# Designing a minibinder against a putative pre-16S rRNA nuclease

A leucine, flanked by a loop isoleucine, marks a greasy patch amid charged side chains on the target, a putative pre-16S rRNA nuclease from Actinomycetes. All structures here are models, and every verdict on binding is a prediction drawn from them, not a measurement.

Target sequence: MNEEQSGPAATQWRRGRRLGVDLGKARVGVAVCDPDGILATPVATVRRDMRTSGEDIPSDIREIGEIAGEYDVVEIVVGLPVTLSGEEGPAAEHTRNWVRRFADHVSPVPVTLTDERLTTAVATRALNASGVRGKRKRSIVDQAAAVEILQNWLDHRRR

Starting binder, 71 residues: QSIVEILEEAARSGNVEELFEALMELYEKVSDREVRNKIEFILFLYEEGRTEKAIYFAKKLIESLKREQRQ

Predicted complex (target, then binder):
Amino acid sequence: MNEEQSGPAATQWRRGRRLGVDLGKARVGVAVCDPDGILATPVATVRRDMRTSGEDIPSDIREIGEIAGEYDVVEIVVGLPVTLSGEEGPAAEHTRNWVRRFADHVSPVPVTLTDERLTTAVATRALNASGVRGKRKRSIVDQAAAVEILQNWLDHRRR
Amino acid sequence: QSIVEILEEAARSGNVEELFEALMELYEKVSDREVRNKIEFILFLYEEGRTEKAIYFAKKLIESLKREQRQ
């Protein structure tokens, strides 16, 4: 699937922060960008709410909506997990169902699904001199996919 | 010489090690939470061995910092 084919027309780009969302099994990673759409940054990790149904708003949807409001975002991008061949499975279906409820909650802020096939080459050895420590490192690990999803979206949108 | 200029010189020289050393120095000196978060992600990528991606994000950080200075 080509992400450029699913994006809106380039002439409608509006300045403002965007939120990137990676819907995991137990946790949701959240990233935000600057108003000029240059750089995505990790923001938060939110626990999934698999228990709430009916009229109540799931806690993960509520918390992410609060973050979107805090940053006054103009658009939210959610990763759609597909296989390397582009096939959708149960994870993609769960994502689409979750996004339907989420989009209703954050309306009128648009919510866009983007293909997150990441063919990242495994790089070399980690550098010992890293300044990242302990608990913060775990937080960054949880949020890394959201940052990459948003950054890829930003890069393709600005072309 | 500003920190942004130091980062730009490191990126221009093509010396990846110098670039990440400059980022680590910036990280130790800066108190701005958003800037620290950006550097932490870049250093995380480099530590994981994703050097090309870390360089990519470092260049984006430099671009972002330059936009803020002009405004």

Each variant is compared with the parent sequence, the best design so far. Substitutions always refer to the binder.

## E40D

Q: What does E40D do in helix 3?

A: The predicted effect is positive. The starting binder has no reliable placement, whereas D40 forms a salt bridge with target R136. The charge is unchanged, so the shorter side chain may position it better. D40 is carried forward.

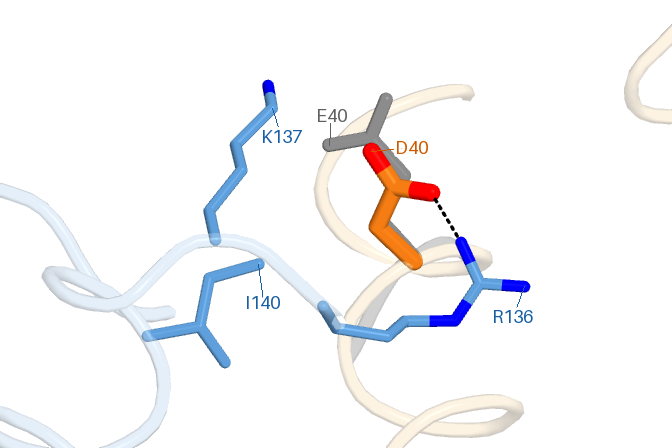
E40D near target R136, K137 and I140, with the old side chain gray, the new one orange and target residues blue. Only one of the repeated predictions is pictured each time, with dashes for its possible hydrogen bonds; the description keeps to bonds found in a majority of the models.

## N15D + E34H + F44V

Q: How does N15D + E34H + F44V fare?

A: The predicted effect is negative, and the model cannot place the binder reliably. In the parent sequence, loop residue N15 has no lasting contact, while in helix 3 E34 pairs with target R17 and F44 rests on target R136, I140 and V141. Losing either interaction could matter.

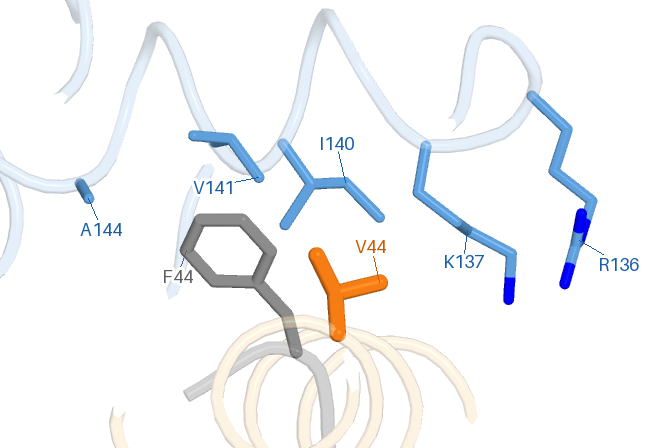
F44V near target R136, I140 and V141.

## R67F

Q: What follows from R67F in helix 4?

A: The predicted effect is neutral. Arginine and phenylalanine both lie against target D36 and I38, and the ring offers no evident advantage.

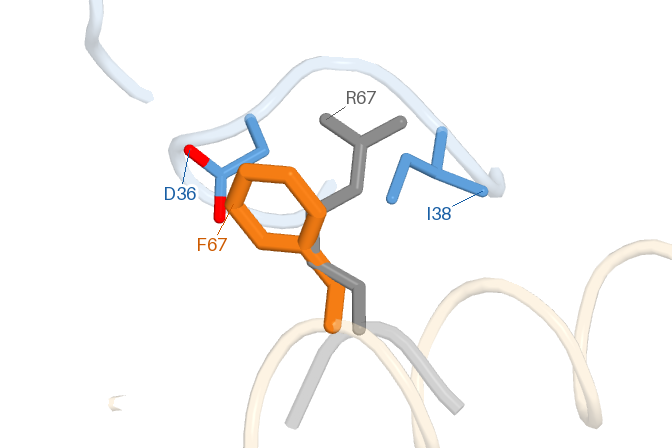
R67F beside target D36 and I38.

## L61K

Q: What happens with L61K in helix 4?

A: This substitution has a negative predicted effect. L61 touches target L39, and with lysine the docking becomes uncertain. A charge probably suits this hydrophobic contact poorly.

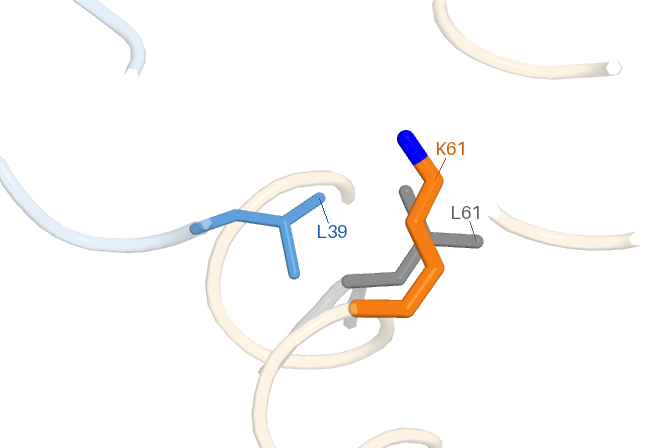
L61K beside target L39.

## N37S + D40K + F57S

Q: How does N37S + D40K + F57S compare?

A: The predicted effect is negative, with no dependable docking. N37 only grazes target K137, but D40K reverses the charge facing target R136, and F57S removes a helix 4 ring from target L39, V147 and Q151. Either of these two could be responsible.

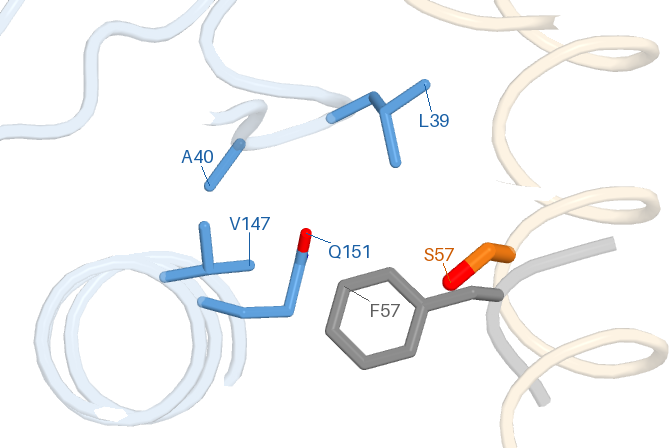
F57S near target L39, V147 and Q151.

## K60F

Q: What does K60F do in helix 4?

A: Its predicted effect is negative, leaving the binder's position unresolved. K60 both leans on target L39 and forms a salt bridge with target D155. Phenylalanine cannot supply that charge, and its rigid ring may fit badly.

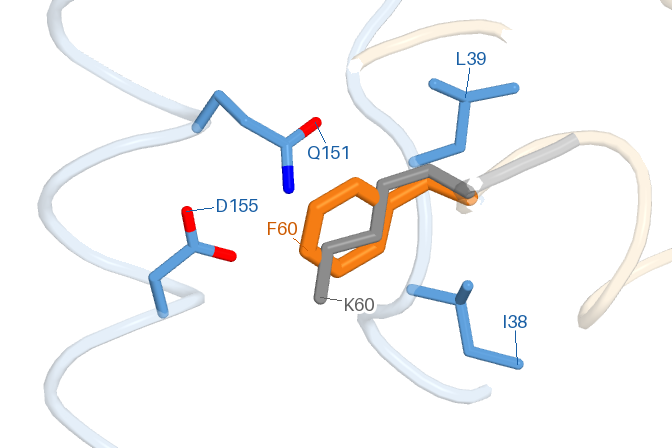
K60F near target L39, Q151 and D155.

## V35Y + K38G + E48M

Q: What comes of V35Y + K38G + E48M, all in helix 3?

A: The predicted effect is strongly positive, and all three are kept. Position 35 has no stable contact before or after. K38 lies on target L39 and T41, whereas glycine just brushes target T41 and P42. M48 settles on target L127, replacing glutamate's contacts with target R133 and the G134 backbone.

Binder N37 gains packing and a backbone hydrogen bond at target P42, while binder E47 leaves target R136 and binder F57 leaves target L39. Glycine may let the helix sit closer, and methionine suits a leucine partner, but neither is tested alone.

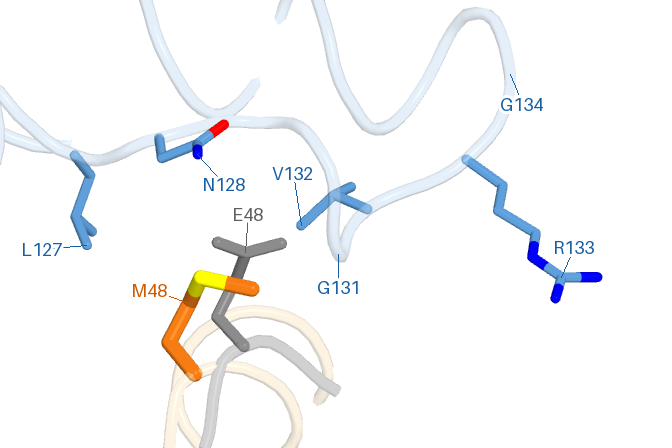
E48M near target L127, R133 and G134.

## I39V + E63Q + R67V

Q: Where does I39V + E63Q + R67V lead?

A: The predicted effect is neutral. Position 39 stays off the interface. In helix 4, positions 63 and 67 lose salt bridges to target R158 and D36, respectively, but both still touch target I38. New contacts with target R136, including a salt bridge from binder E47, may compensate.

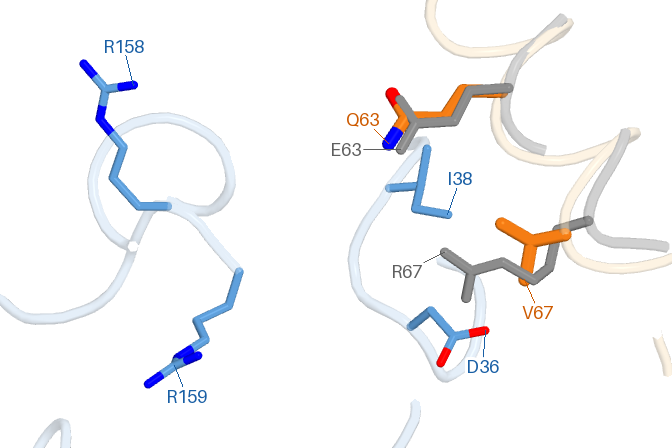
R67V and E63Q near target D36, I38 and R158.

## E47Q

Q: What does E47Q do in helix 3?

A: Predicted binding holds steady. E47 has no persistent partner in this parent sequence and glutamine only skims target R136, so little is exchanged.

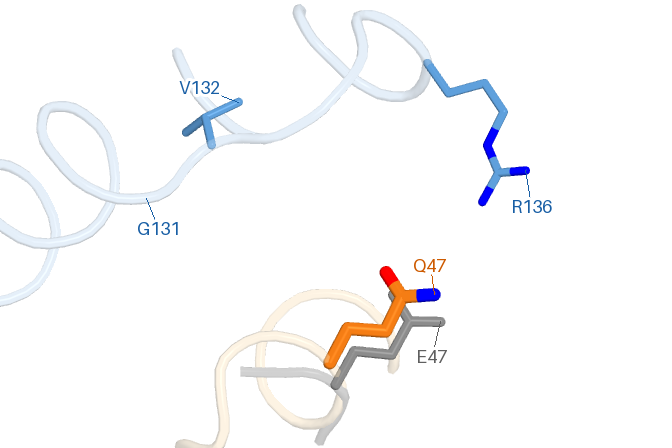
E47Q near target V132 and R136.

## G38L + L45R + R50Q

Q: How does G38L + L45R + R50Q fare?

A: The predicted effect is strongly negative, and no reliable complex emerges. Leucine may crowd target T41 and P42. L45 makes no lasting target contact, but arginine there could disturb the binder's fold. Loop residue R50 gives up a hydrogen bond to target T120 and a salt bridge to target E148. The causes cannot be separated here.

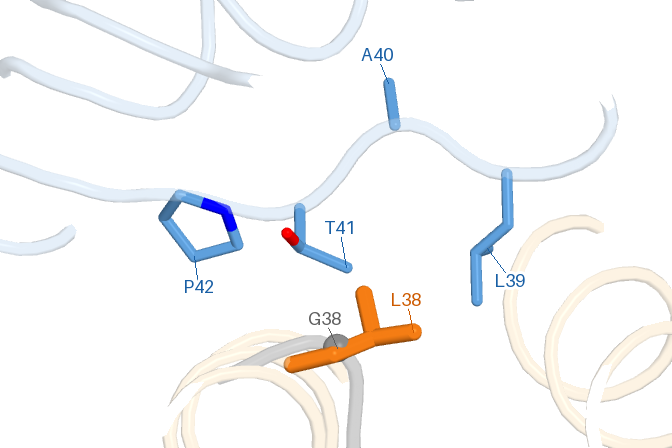
G38L near target T41 and P42.

## E47R + R50Q + Y56H

Q: What results from E47R + R50Q + Y56H?

A: The predicted effect is negligible. R47 brings a like charge near target K137, and H56, in helix 4, preserves tyrosine's hydrogen bond to target D155. Q50 merely grazes target L127, but binder K53 picks up target T120 and E148, possibly standing in for R50. This casts more suspicion on G38L or L45R in the previous variant.

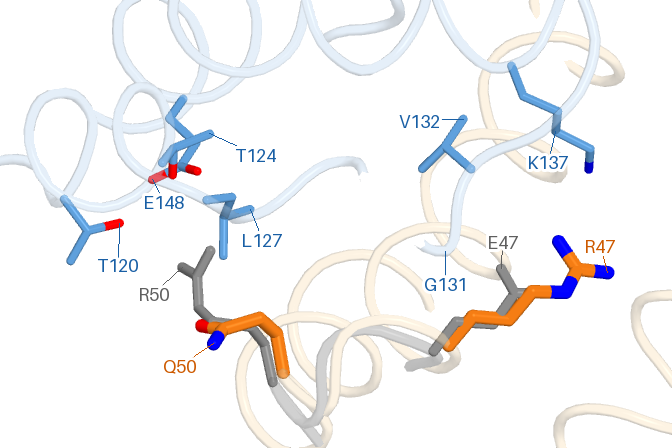
R50Q and E47R near target T120, K137 and E148.

## F44L + M48F + K60I

Q: What does F44L + M48F + K60I do?

A: Overall, the predicted effect is neutral. L44 retains target I140 but loses V141, and position 48 shifts from target L127 to V132. I60 trades the salt bridge with target D155 for broader packing on target I38, L39 and Q151, and removes a like charge near target R158.

Binder Y35 and F57 gain contacts, while binder R50 loses its salt bridge. Position 60 can evidently go uncharged in this setting, so shape may have mattered in K60F.

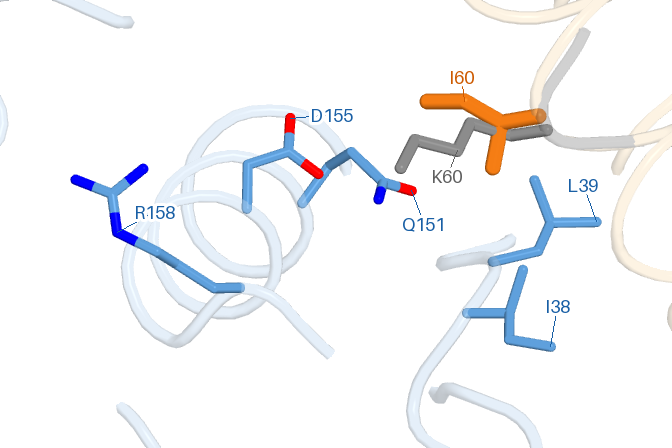
K60I near target I38, L39, Q151 and D155.

## E34H + F57Y + R67V

Q: How does E34H + F57Y + R67V compare?

A: The predicted effect is positive, and all three join the parent sequence. E34 pairs with target R17 and touches target V32 and Y71. H34 instead nestles against target C33, D34, L39 and T41, hydrogen bonding to T41 and the L39 backbone. Y57 keeps target V147 and Q151, while V67 keeps target I38 but loses D36.

Histidine, a compact ring able to hydrogen bond, is a plausible source of the gain. It is never tested alone, however, and it also appears in an earlier negative variant with different companions.

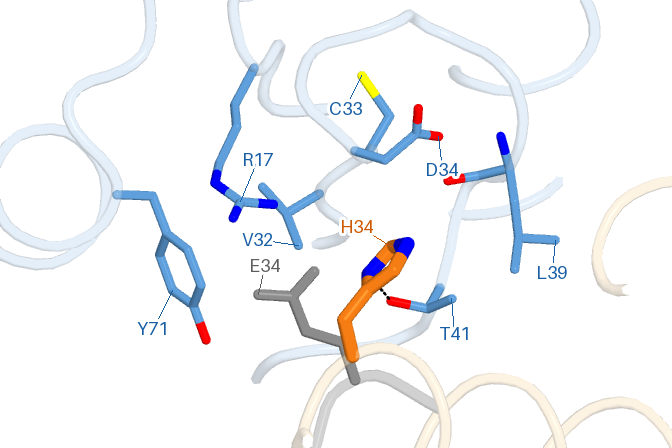
E34H near target R17, C33, D34, L39 and T41.

## R33L + K53Q + E63H

Q: What follows from R33L + K53Q + E63H?

A: Little changes in the prediction. Position 33 loses a faint touch on target E70 and Y71, and position 53 still skims target T120 and E148. H63 forfeits the salt bridge with target R158 but stays on I38, again suggesting that this bridge is dispensable. Binder D40 gains contact with target R136.

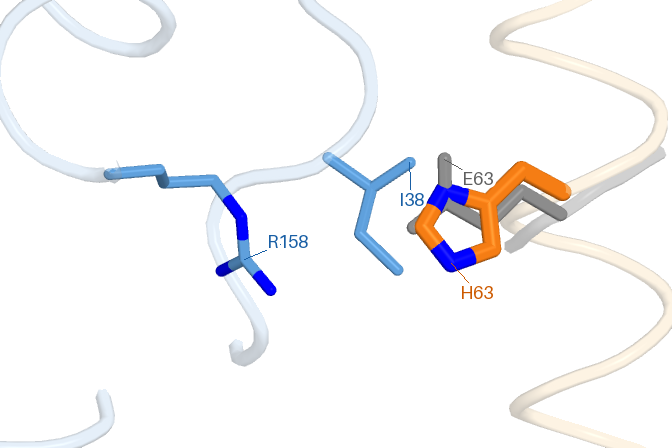
E63H beside target I38 and R158.

## S64A

Q: What does S64A do in helix 4?

A: The predicted effect is neutral. Both small side chains sit against target I38, so the hydroxyl seems unnecessary.

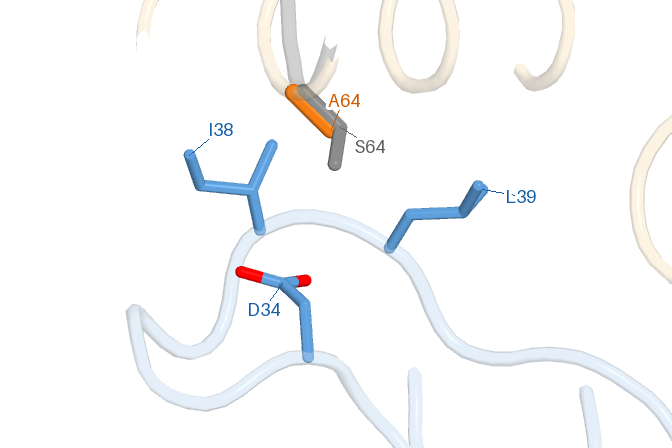
S64A near target D34, I38 and L39.

## I6K

Q: What happens with I6K in helix 1?

A: Predicted binding stays level. Neither side chain engages the target. Binder R50 loses its contact with target L127, for no evident reason.

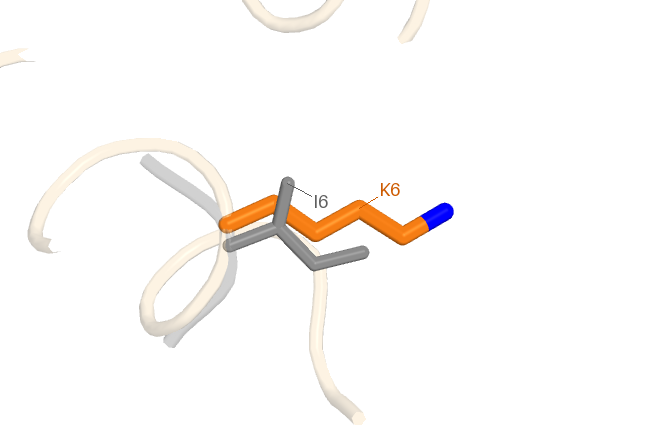
I6K, with no target residue close enough to draw.

## F44V + E63Q + S64A

Q: How does F44V + E63Q + S64A fare?

A: The net predicted effect is neutral. V44 keeps target I140 and swaps V141 for K137. Q63 loses the bridge to target R158, though it and A64 remain on target I38. Binder M48 now reaches target V141, and binder H34 and N37 add hydrogen bonds, perhaps offsetting the smaller side chain at 44.

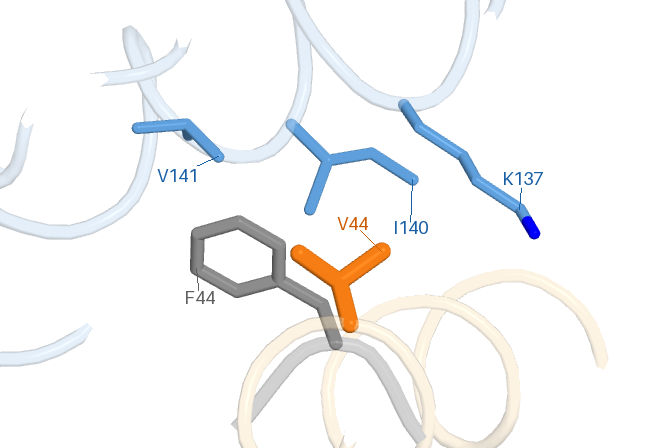
F44V beside target K137, I140 and V141.

## What this target wants from a binder

The best design carries E34H + V35Y + K38G + E40D + E48M + F57Y + R67V. It has a confidently modeled interface and is predicted to bind far better than the start.

Final binder: QSIVEILEEAARSGNVEELFEALMELYEKVSDRHYRNGIDFILFLYEMGRTEKAIYYAKKLIESLKVEQRQ

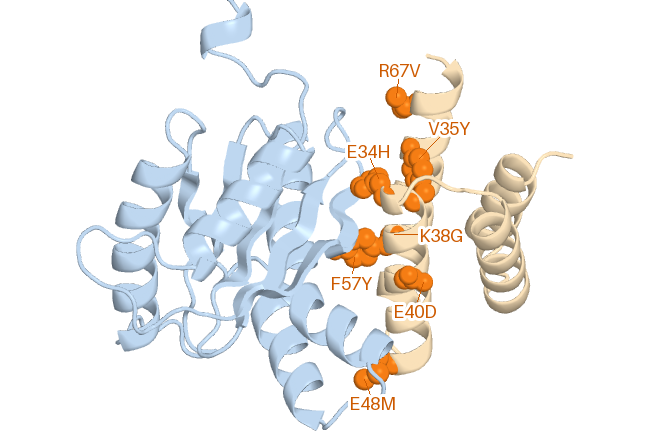
The final complex, with the target pale blue, the binder pale orange and side chains that differ from the start as orange spheres.

In helix 3, the predictions favor histidine at 34 and asparagine at 37, hydrogen bonding along target L39 to P42, with glycine at 38. Binder F41, never varied, covers target P42, I140, A144 and V147. Position 44 suits a hydrophobic side chain against target I140, with some freedom in size. Aspartate is favored at 40, although its early salt bridge is absent from the final model.

In helix 4, the predictions favor an aromatic at 57 against target V147 and Q151, leucine at 61 against target L39, and a hydrogen bond donor at 56 for target D155. Positions 63, 64 and 67 cover target I38 and tolerate several side chains. The salt bridges from binder E47, R50, K60 and E63 appear replaceable.

The predictions argue against lysine at 61 and phenylalanine at 60. Less certainly, since these are tested only in combination, they disfavor leucine at 38, lysine at 40, arginine at 45 and serine at 57.